The target was a bacterial tRNA methyltransferase.

Target sequence: MSTNIDLRGVSCPTNFVKAKLALEDIETGEIARILLDDGEPVKNVPRSLKAEGHKLLGLKQAEEGHYVLELEKGAE

Starting nanobody (VHH), numbered sequentially along the chain: QLQLVESGGGLVQAGGSMRLSCAASGSIFVYYTGWHRQAPGKQRELVAAILASSTEYDDSVKGRFTISRDNTKNTVYLQMNSLKVEDTAVYYCARANFADDEPDYWGQGTQVTVSS

Backbone model:
């Protein structure tokens, strides 16, 4: 089961805050897919979410040009 | 198995320039790819890295070094300008999944020697 969190068009640090809040609504071990713009978001959001204890699974570029971060919700 | 091959190192006089290349046998586009260096008697340190369009530099090289990537060649470059004797080191290409991760893949290294 996976949850999509679309953060395109949202700058740092607001995008991280939105991701954090959205991840509170899913269970530990669930997979989330987070859509991110190029630039600071694709670098900093994964870094910040890893620091919160989530397991980063991978990053890919979508055909539309944005990036998709896949992660596993970590323990609180 | 991803392989990383560095080239372009050698001897250069202080104030000179040099360009390092790192050819990858597979994709590096969505990976944290960059350069580390190890000077004699010192620990290996991050110099510069690129992920997507975002770059990071060690403070000691900002304004002098530029990292870039050619997506069609799976190649990362390090343009080194205004070289100083303290830049003398073995330079390693490395790839990690994300920033702050330990790199999963390392090149063999290329020696850069800056003479006064």
């Amino acid at each position: 089961m996976s949850t999509n969190i679309d953060l395109r068009g949202v700058s740092c640090p607001t995008n991280f805050v939105k991701a954090k809040l959205a991840l509170e609504d899913i269970e530990t071990g669930e997979i989330a897919r987070i859509l991110l713009d190029d630039g600071e978001p694709v670098k900093n959001v994964p870094r910040s979410l890893k620091a919160e204890g989530h397991k980063l699974l991978g990053l890919k570029q979508a055909e539309e040009g944005h990036y998709v971060l896949e992660l596993e919700k970590g323990a609180e | 198995q991803l392989q990383l091959v560095e080239s372009g190192g050698g001897l250069v006089q202080a104030g000179g320039s040099m360009r390092l290349s790192c050819a990858a046998s597979g994709s590096i586009f969505v990976y944290y790819t960059g350069w580390h260096r190890q000077a004699p008697g010192k620990q290996r340190e991050l110099v510069a890295a690129i992920l997507a369009s975002s770059t990071e530099y060690d403070d000691s090289v900002k304004g002098r070094f530029t990292i870039s990537r050619d997506n069609t060649k799976n190649t990362v470059y390090l343009q080194m300008n205004s070289l100083k004797v303290e830049d003398t080191a073995v330079y390693y290409c490395a790839r990690a999944n994300f920033a702050d991760d330990e790199p999963d893949y390392w090149g063999q290294g290329t020696q850069v020697t800056v003479s006064s």

All structures and binding outcomes described here were computed predictions, not measurements.

## Mutant 1: p.Asp101Ile

The mutation p.Asp101Ile, in the binder's CDR3 loop, gave a poorer predicted binder than the starting design. Asp101 had formed a salt bridge with the target's Lys50. Isoleucine has no charge to offer a lysine, so the loss of that pairing was a likely cause, although the mutant could not be placed reliably on the target. The starting design remained the running best.

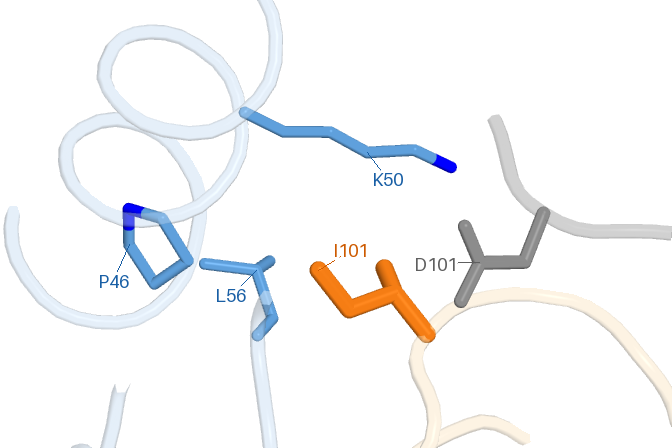
The p.Asp101Ile mutant laid onto the earlier design's pose, with the old side chain in gray, the new one in orange, and target residues Pro46, Lys50 and Leu56 in blue. Throughout, dashed lines are the polar contacts of just the one model drawn; some don't hold up in repeat predictions, and the text doesn't count them.

## Mutant 2: p.Phe98Met

Also in CDR3, p.Phe98Met ranked worse than the starting design and was dropped. Phe98 had rested on a largely hydrophobic patch formed by the target's Pro46, Leu56, Gly58, Leu59 and Leu69. With methionine, the binding mode became uncertain. Methionine is nonpolar too, but a slender, flexible chain probably covered this patch less well than a broad, rigid ring.

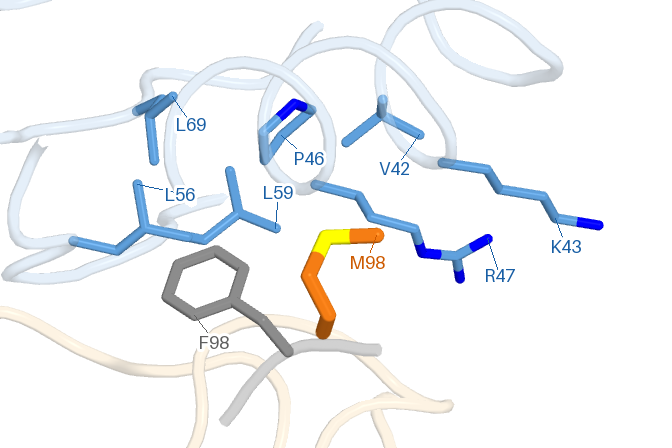
The p.Phe98Met site among target residues including Pro46, Leu56, Leu59 and Leu69.

## Mutant 3: p.Ala52Tyr

In CDR2, p.Ala52Tyr was predicted to be deleterious and was not kept. The methyl group of Ala52 had lain against the target's Tyr67. Two aromatic rings can stack if they have room, but no dependable complex emerged here, which suggested that the space was too tight.

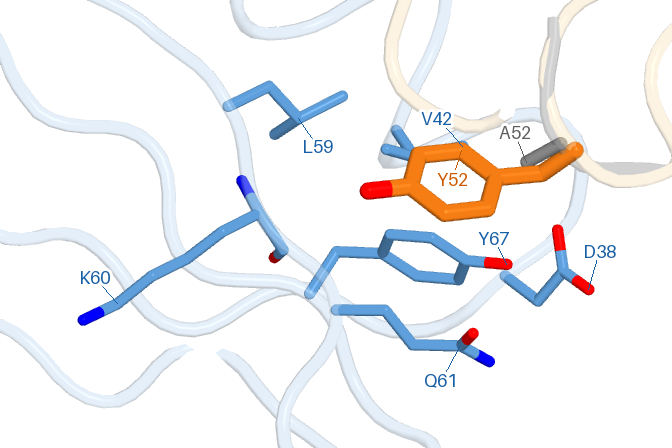
The p.Ala52Tyr mutant overlaid on the earlier pose, near target residues Asp38, Gln61 and Tyr67.

## Mutant 4: p.Ala52Val

A smaller substitution at the same position, p.Ala52Val, also ranked worse than the starting design. Valine kept the nonpolar character with which alanine had met the target's Tyr67, yet its own contacts could not be established. Even this modest bulk, branching close to the backbone, may have been too much, and alanine stayed.

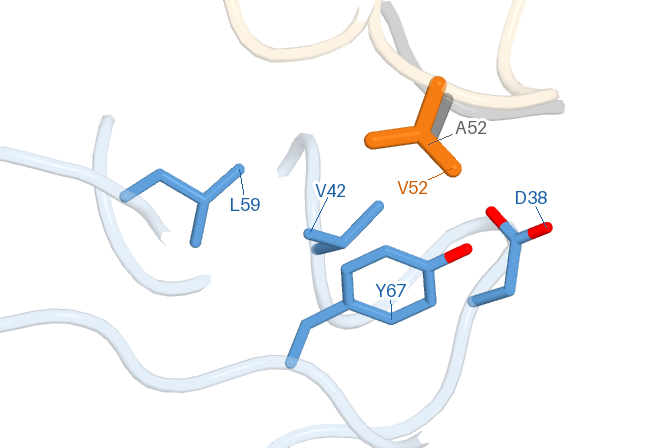
The p.Ala52Val site with target residues Asp38, Val42, Leu59 and Tyr67.

## Mutant 5: p.Asp100Tyr

The CDR3 mutant p.Asp100Tyr was a poorer predicted binder, leaving the running best unchanged. Asp100 had made a salt bridge with the target's Arg47, whereas the tyrosine mutant had no well-defined position on the target. The mutation removed a charge and added a large ring at once, and this result alone could not separate the two effects.

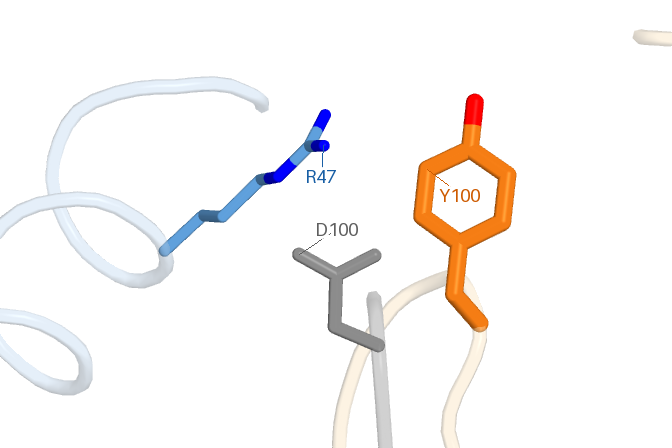
The p.Asp100Tyr site beside the target's Arg47.

## Mutant 6: p.Ser54Ala

The CDR2 mutation p.Ser54Ala was predicted to be beneficial, and the mutant became the running best. Ser54 had leaned against the target's Lys43. Ala54 kept that contact and also met the target's Gly39, while elsewhere the binder's Asp100 gained close contact with the target's Arg47. A hydroxyl is costly to bury without a hydrogen-bond partner, so a plain methyl may have better suited the glycine and the hydrocarbon stem of the lysine.

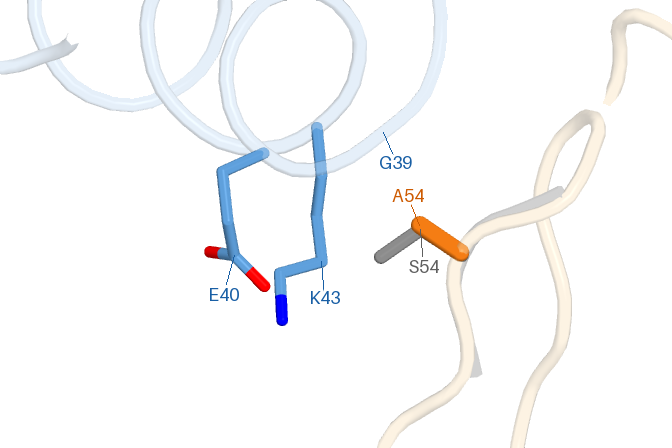
The p.Ser54Ala site with target residues Gly39, Glu40 and Lys43.

## Mutant 7: p.Ala52Gly

Made on the Ala54 background, p.Ala52Gly was predicted to be neutral and was not carried forward. Where alanine had sat against the target's Tyr67, glycine only grazed Tyr67 and Asp38. The binder's Leu51 gained contact with the target's Val42, but its Phe29 and Asp100 lost their packing against the target's Tyr67 and Arg47, respectively. These changes may have roughly cancelled. Position 52 apparently tolerated shrinking better than growing.

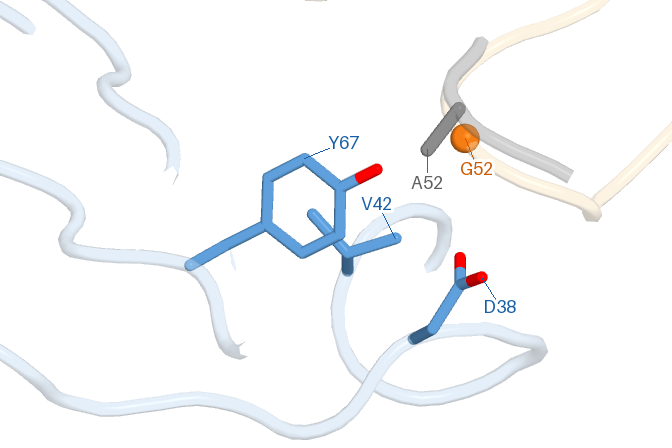
The p.Ala52Gly site with target residues Asp38, Val42 and Tyr67.

## Mutant 8: p.Val30Phe

In CDR1, p.Val30Phe ranked far worse than the running best and was discarded. Val30 had nestled against the target's Leu59, Lys60 and Tyr67, all on strands. The phenylalanine mutant yielded no trustworthy arrangement of the two proteins. Since both side chains are hydrophobic, size and shape were the more plausible problem.

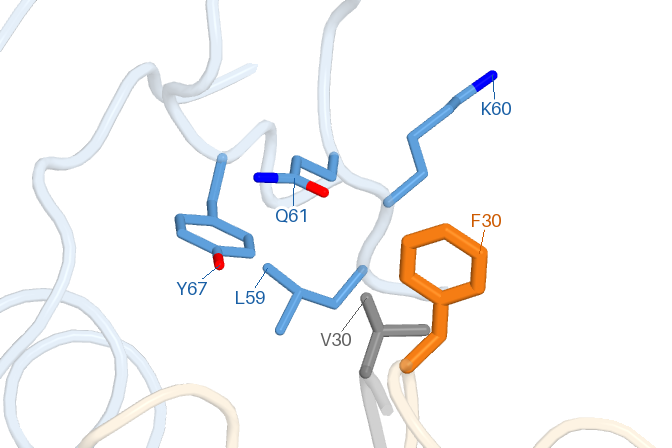
The p.Val30Phe mutant superimposed on the earlier pose, with target residues Leu59, Lys60, Gln61 and Tyr67.

## Mutant 9: p.Leu51Trp

With p.Leu51Trp in CDR2, the nanobody was a far poorer predicted binder, so leucine was retained. Leu51 had only brushed the target's Val42, Lys43 and Leu59. Such light contact can look like a gap waiting to be filled, but with tryptophan the binding mode was unresolved. The indole ring probably exceeded the available space or disturbed the loop.

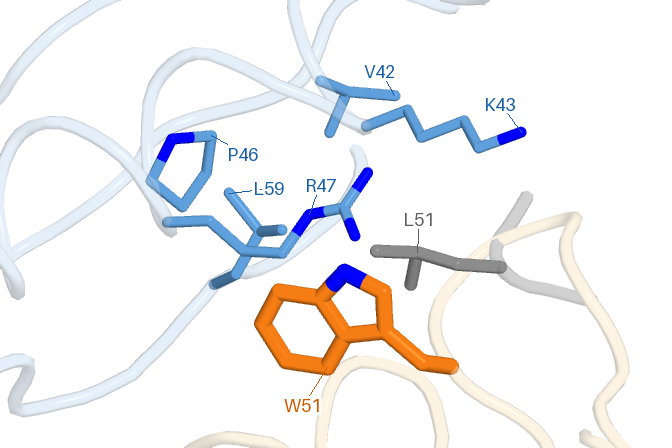
The p.Leu51Trp site among target residues including Val42, Lys43 and Leu59.

## Mutant 10: p.Asp100Trp

Back in CDR3, p.Asp100Trp was predicted to be strongly deleterious and was set aside. In the running best, Asp100 both lay against the target's Arg47 and paired with its charge. Tryptophan can stack on arginine, but no reliable complex supported that here. As with tyrosine, a bulky aromatic seemed hard to accommodate at this point in the loop.

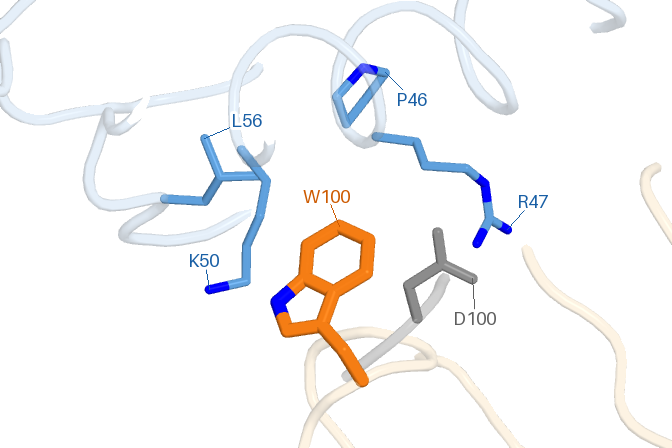
The p.Asp100Trp site with target residues Pro46, Arg47, Lys50 and Leu56.

## Mutant 11: p.Ala54Leu

The CDR2 mutant p.Ala54Leu ranked worse, and Ala54 stayed. Alanine had fitted against the target's Gly39 and Lys43, while the placement of the leucine mutant was doubtful. Taken with the serine result, this suggested a preference for a side chain that was small as well as nonpolar, perhaps because contact with a glycine means a close approach to the target's backbone.

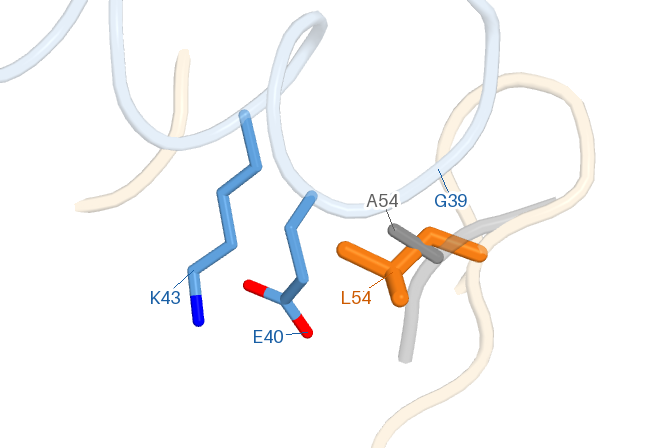
The p.Ala54Leu site with target residues Gly39, Glu40 and Lys43.

## Mutant 12: p.Val30Trp

The CDR1 mutation p.Val30Trp produced a much poorer predicted binder and was not kept. The fit of valine against the target's Leu59, Lys60 and Tyr67 gave way to an ill-defined complex. Tryptophan thus echoed phenylalanine, supporting the inference that these strands left room for a compact side chain but not for a ring.

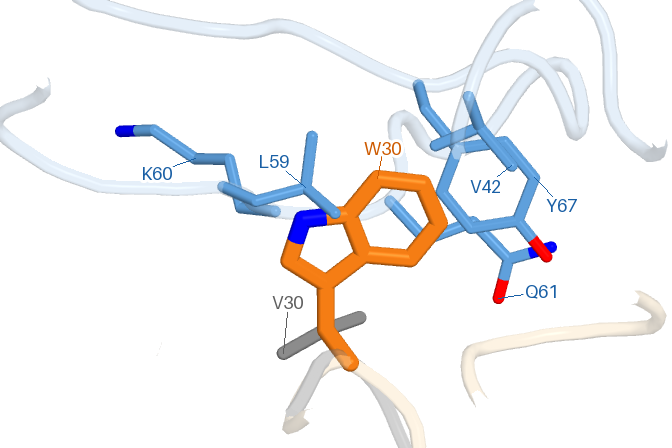
The p.Val30Trp mutant laid onto the earlier pose, near target residues Leu59, Lys60 and Tyr67.

## Mutant 13: p.Leu51Glu

In CDR2, p.Leu51Glu ranked far worse than the running best and was dropped. Leucine had lightly touched the target's Val42, Lys43 and Leu59, and no contacts could be assigned with confidence to glutamate. Although a lysine lay nearby, the other neighbors were hydrophobic, and stripping water from a carboxylate beside them was probably costly. With the tryptophan result, this pointed to a need for moderate size and no charge.

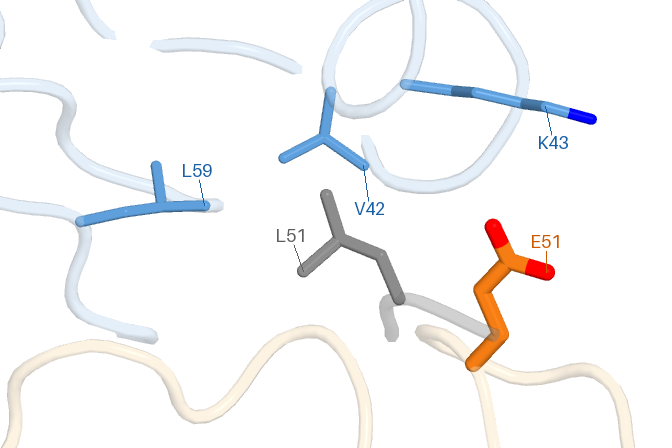
The p.Leu51Glu site with target residues Val42, Lys43 and Leu59.

## Mutant 14: p.Ala52Leu

At the next position, p.Ala52Leu was predicted to be highly deleterious, so alanine again remained. Ala52 had sat against the target's Tyr67, but the leucine mutant found no convincing fit. Tyrosine, valine and leucine had now all lost ground while glycine had been neutral, a pattern most simply read as a limit on size.

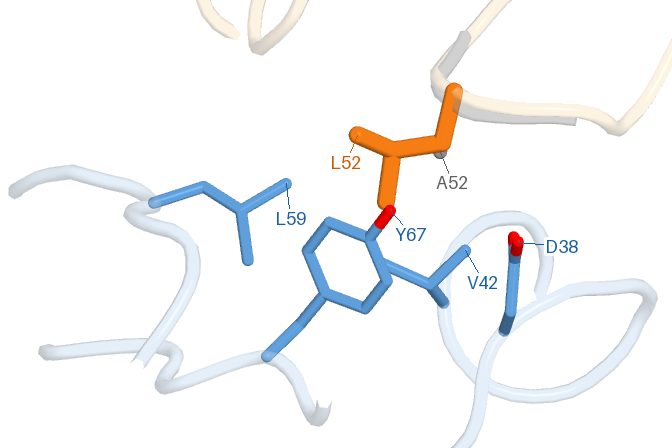
The p.Ala52Leu mutant overlaid on the earlier pose, with target residues Asp38, Val42, Leu59 and Tyr67.

## Mutant 15: p.Ser53Thr

The CDR2 mutant p.Ser53Thr was a far poorer predicted binder and was discarded. Ser53 had engaged Asp38, in a loop of the target, through both backbone and side-chain hydrogen bonding. Threonine retained a hydroxyl, yet the complex was no longer predicted with any assurance. Hydrogen bonds depend on geometry, and the added methyl may have turned the hydroxyl away or crowded the backbone.

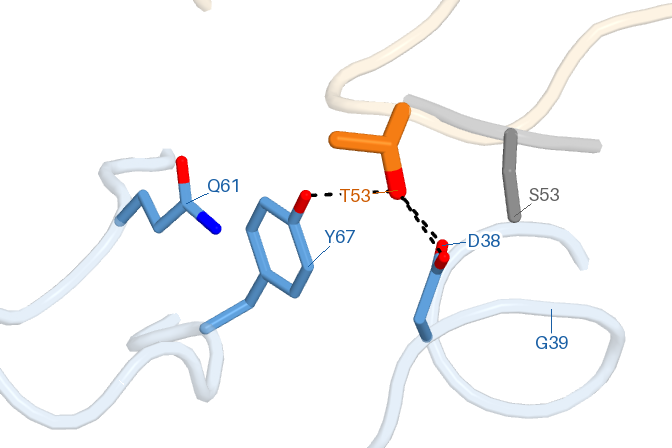
The p.Ser53Thr site with target residues Asp38, Gly39, Gln61 and Tyr67.

## Mutant 16: p.Glu56Tyr

Further along CDR2, p.Glu56Tyr ranked far worse and left the running best as it was. Glu56 had lain along the target's Lys43 and formed salt bridges with Lys43 and Arg47. How the tyrosine mutant would sit was unclear. Replacing an acid with a large neutral ring probably spoiled the charge match with this basic stretch of helix.

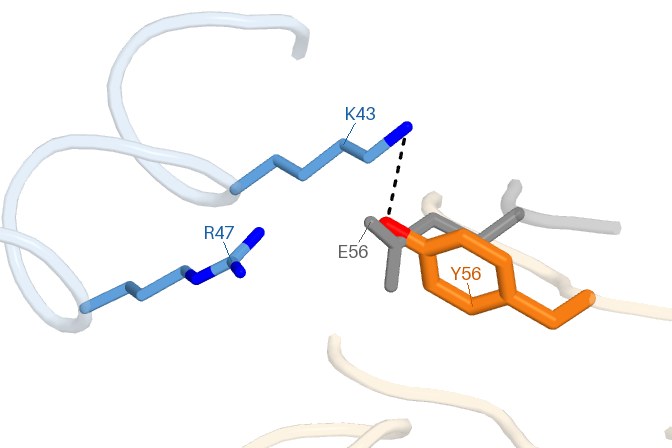
The p.Glu56Tyr site with target residues Lys43 and Arg47.

## Mutant 17: p.Asp100Gly

The CDR3 mutant p.Asp100Gly was a better predicted binder and became the running best, now carrying Ala54 and Gly100. Aspartate's salt bridge and packing with the target's Arg47 were gone, and glycine made only glancing contact with that residue. The contacts therefore did not explain the gain. Glycine may have let the loop adopt a more comfortable backbone shape. Because the charge proved dispensable, the earlier tyrosine and tryptophan results more likely reflected bulk.

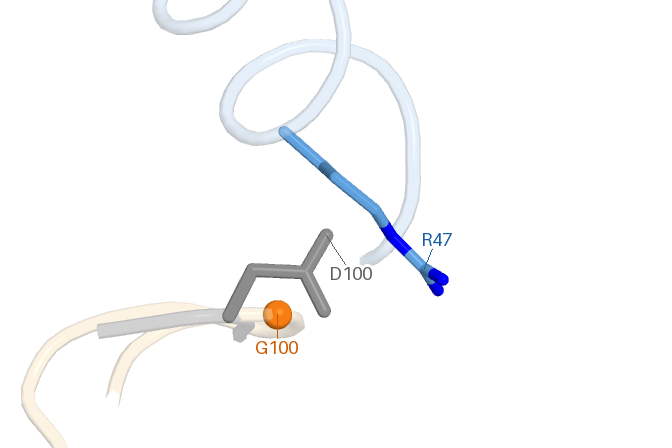
The p.Asp100Gly site beside the target's Arg47.

## Mutant 18: p.Phe29Leu

In CDR1, p.Phe29Leu was predicted to be strongly beneficial and was carried forward. Phe29 had contacted the target's Gln61 and Tyr67, whereas Leu29 kept only Gln61. Elsewhere, the binder's Glu56 regained a salt bridge with the target's Lys43 that the model of the preceding running best had lacked. The local contacts offered no clear reason for so large a gain, but the smaller side chain may have allowed the neighboring loops to seat better.

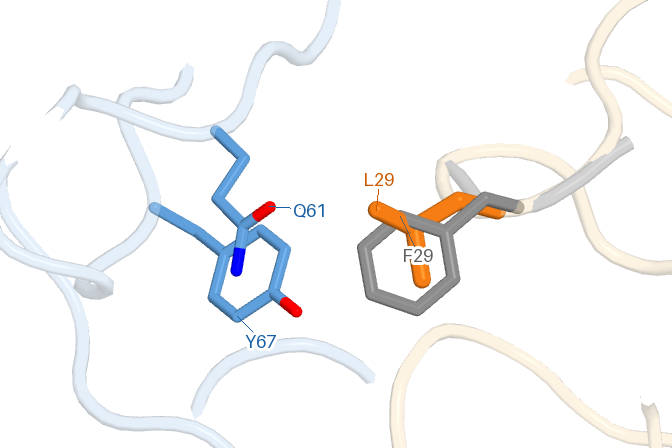
The p.Phe29Leu site with target residues Gln61 and Tyr67.

## Mutant 19: p.Glu56Asp

The CDR2 mutant p.Glu56Asp ranked better and replaced the running best. Shorter by one methylene, Asp56 kept the packing and salt bridge with the target's Lys43 but no longer paired with Arg47. A backbone hydrogen bond between the binder's Thr55 and the target's Lys43 also disappeared, so the contacts alone did not account for the result. Possibly the shorter acid held Lys43 at a smaller cost in flexibility, while preserving the charge that tyrosine had removed.

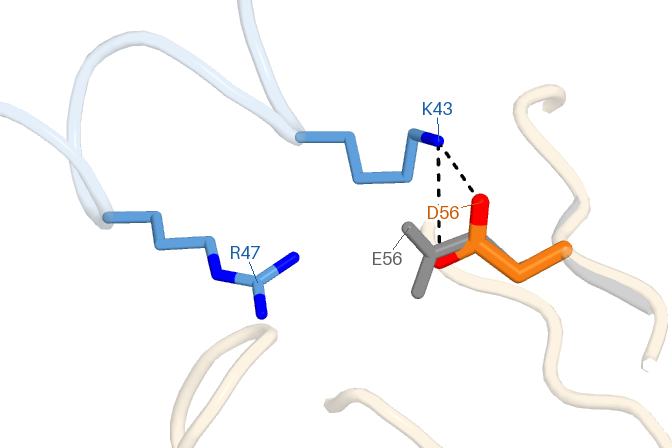
The p.Glu56Asp site with target residues Lys43 and Arg47.

## The final design and what the predictions favored

The best design overall was p.Phe29Leu/p.Ser54Ala/p.Glu56Asp/p.Asp100Gly. It was a far better predicted binder than the starting design, and its interface was modelled with confidence.

Final sequence: QLQLVESGGGLVQAGGSMRLSCAASGSILVYYTGWHRQAPGKQRELVAAILASATDYDDSVKGRFTISRDNTKNTVYLQMNSLKVEDTAVYYCARANFAGDEPDYWGQGTQVTVSS

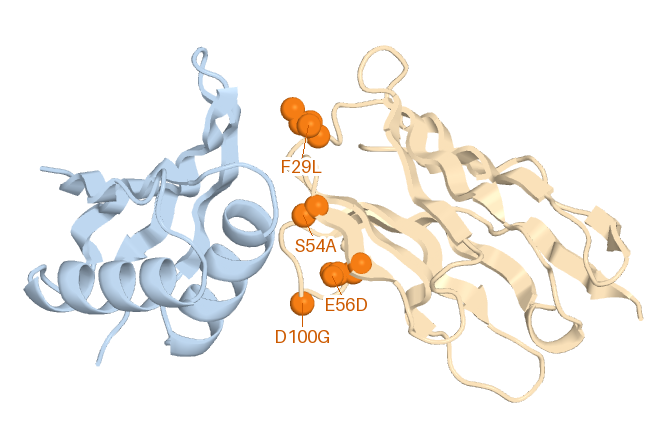
The whole final complex, with the target in pale blue, the binder in pale orange, and the side chains that differ from the start as orange spheres.

The predictions favored a binder that met the target's hydrophobic surface with closely matched shapes. In CDR3, the ring of Phe98 covered the target's Pro46, Leu56, Gly58, Leu59 and Leu69, and was preferred to methionine. In CDR1, aliphatic residues did better than aromatics, with Leu29 against the target's Gln61 and Val30 against its Leu59, Lys60 and Tyr67. In CDR2, the preference was for a medium-sized nonpolar Leu51 on the target's Val42, alanine or glycine at position 52 by its Tyr67, and alanine at position 54 against its Gly39 and Lys43.

The favored polar contacts were specific: Ser53 hydrogen-bonded to the target's Asp38, an acid at position 56, preferably aspartate, paired with its Lys43, and Asp101 paired with its Lys50. Salt bridges to the target's Arg47 were dispensable, and glycine ranked best of the residues tried at binder position 100.

The changes to avoid in the binder, according to these predictions, were aromatic rings at positions 30, 56 and 100, tryptophan or glutamate at 51, anything larger than alanine at 52 or 54, threonine at 53, and a hydrophobic replacement for the acid at 101. Every mutation that enlarged a side chain ranked worse, and every one that ranked better made a side chain smaller while leaving Ser53, Phe98, Asp101 and the charge at position 56 in place.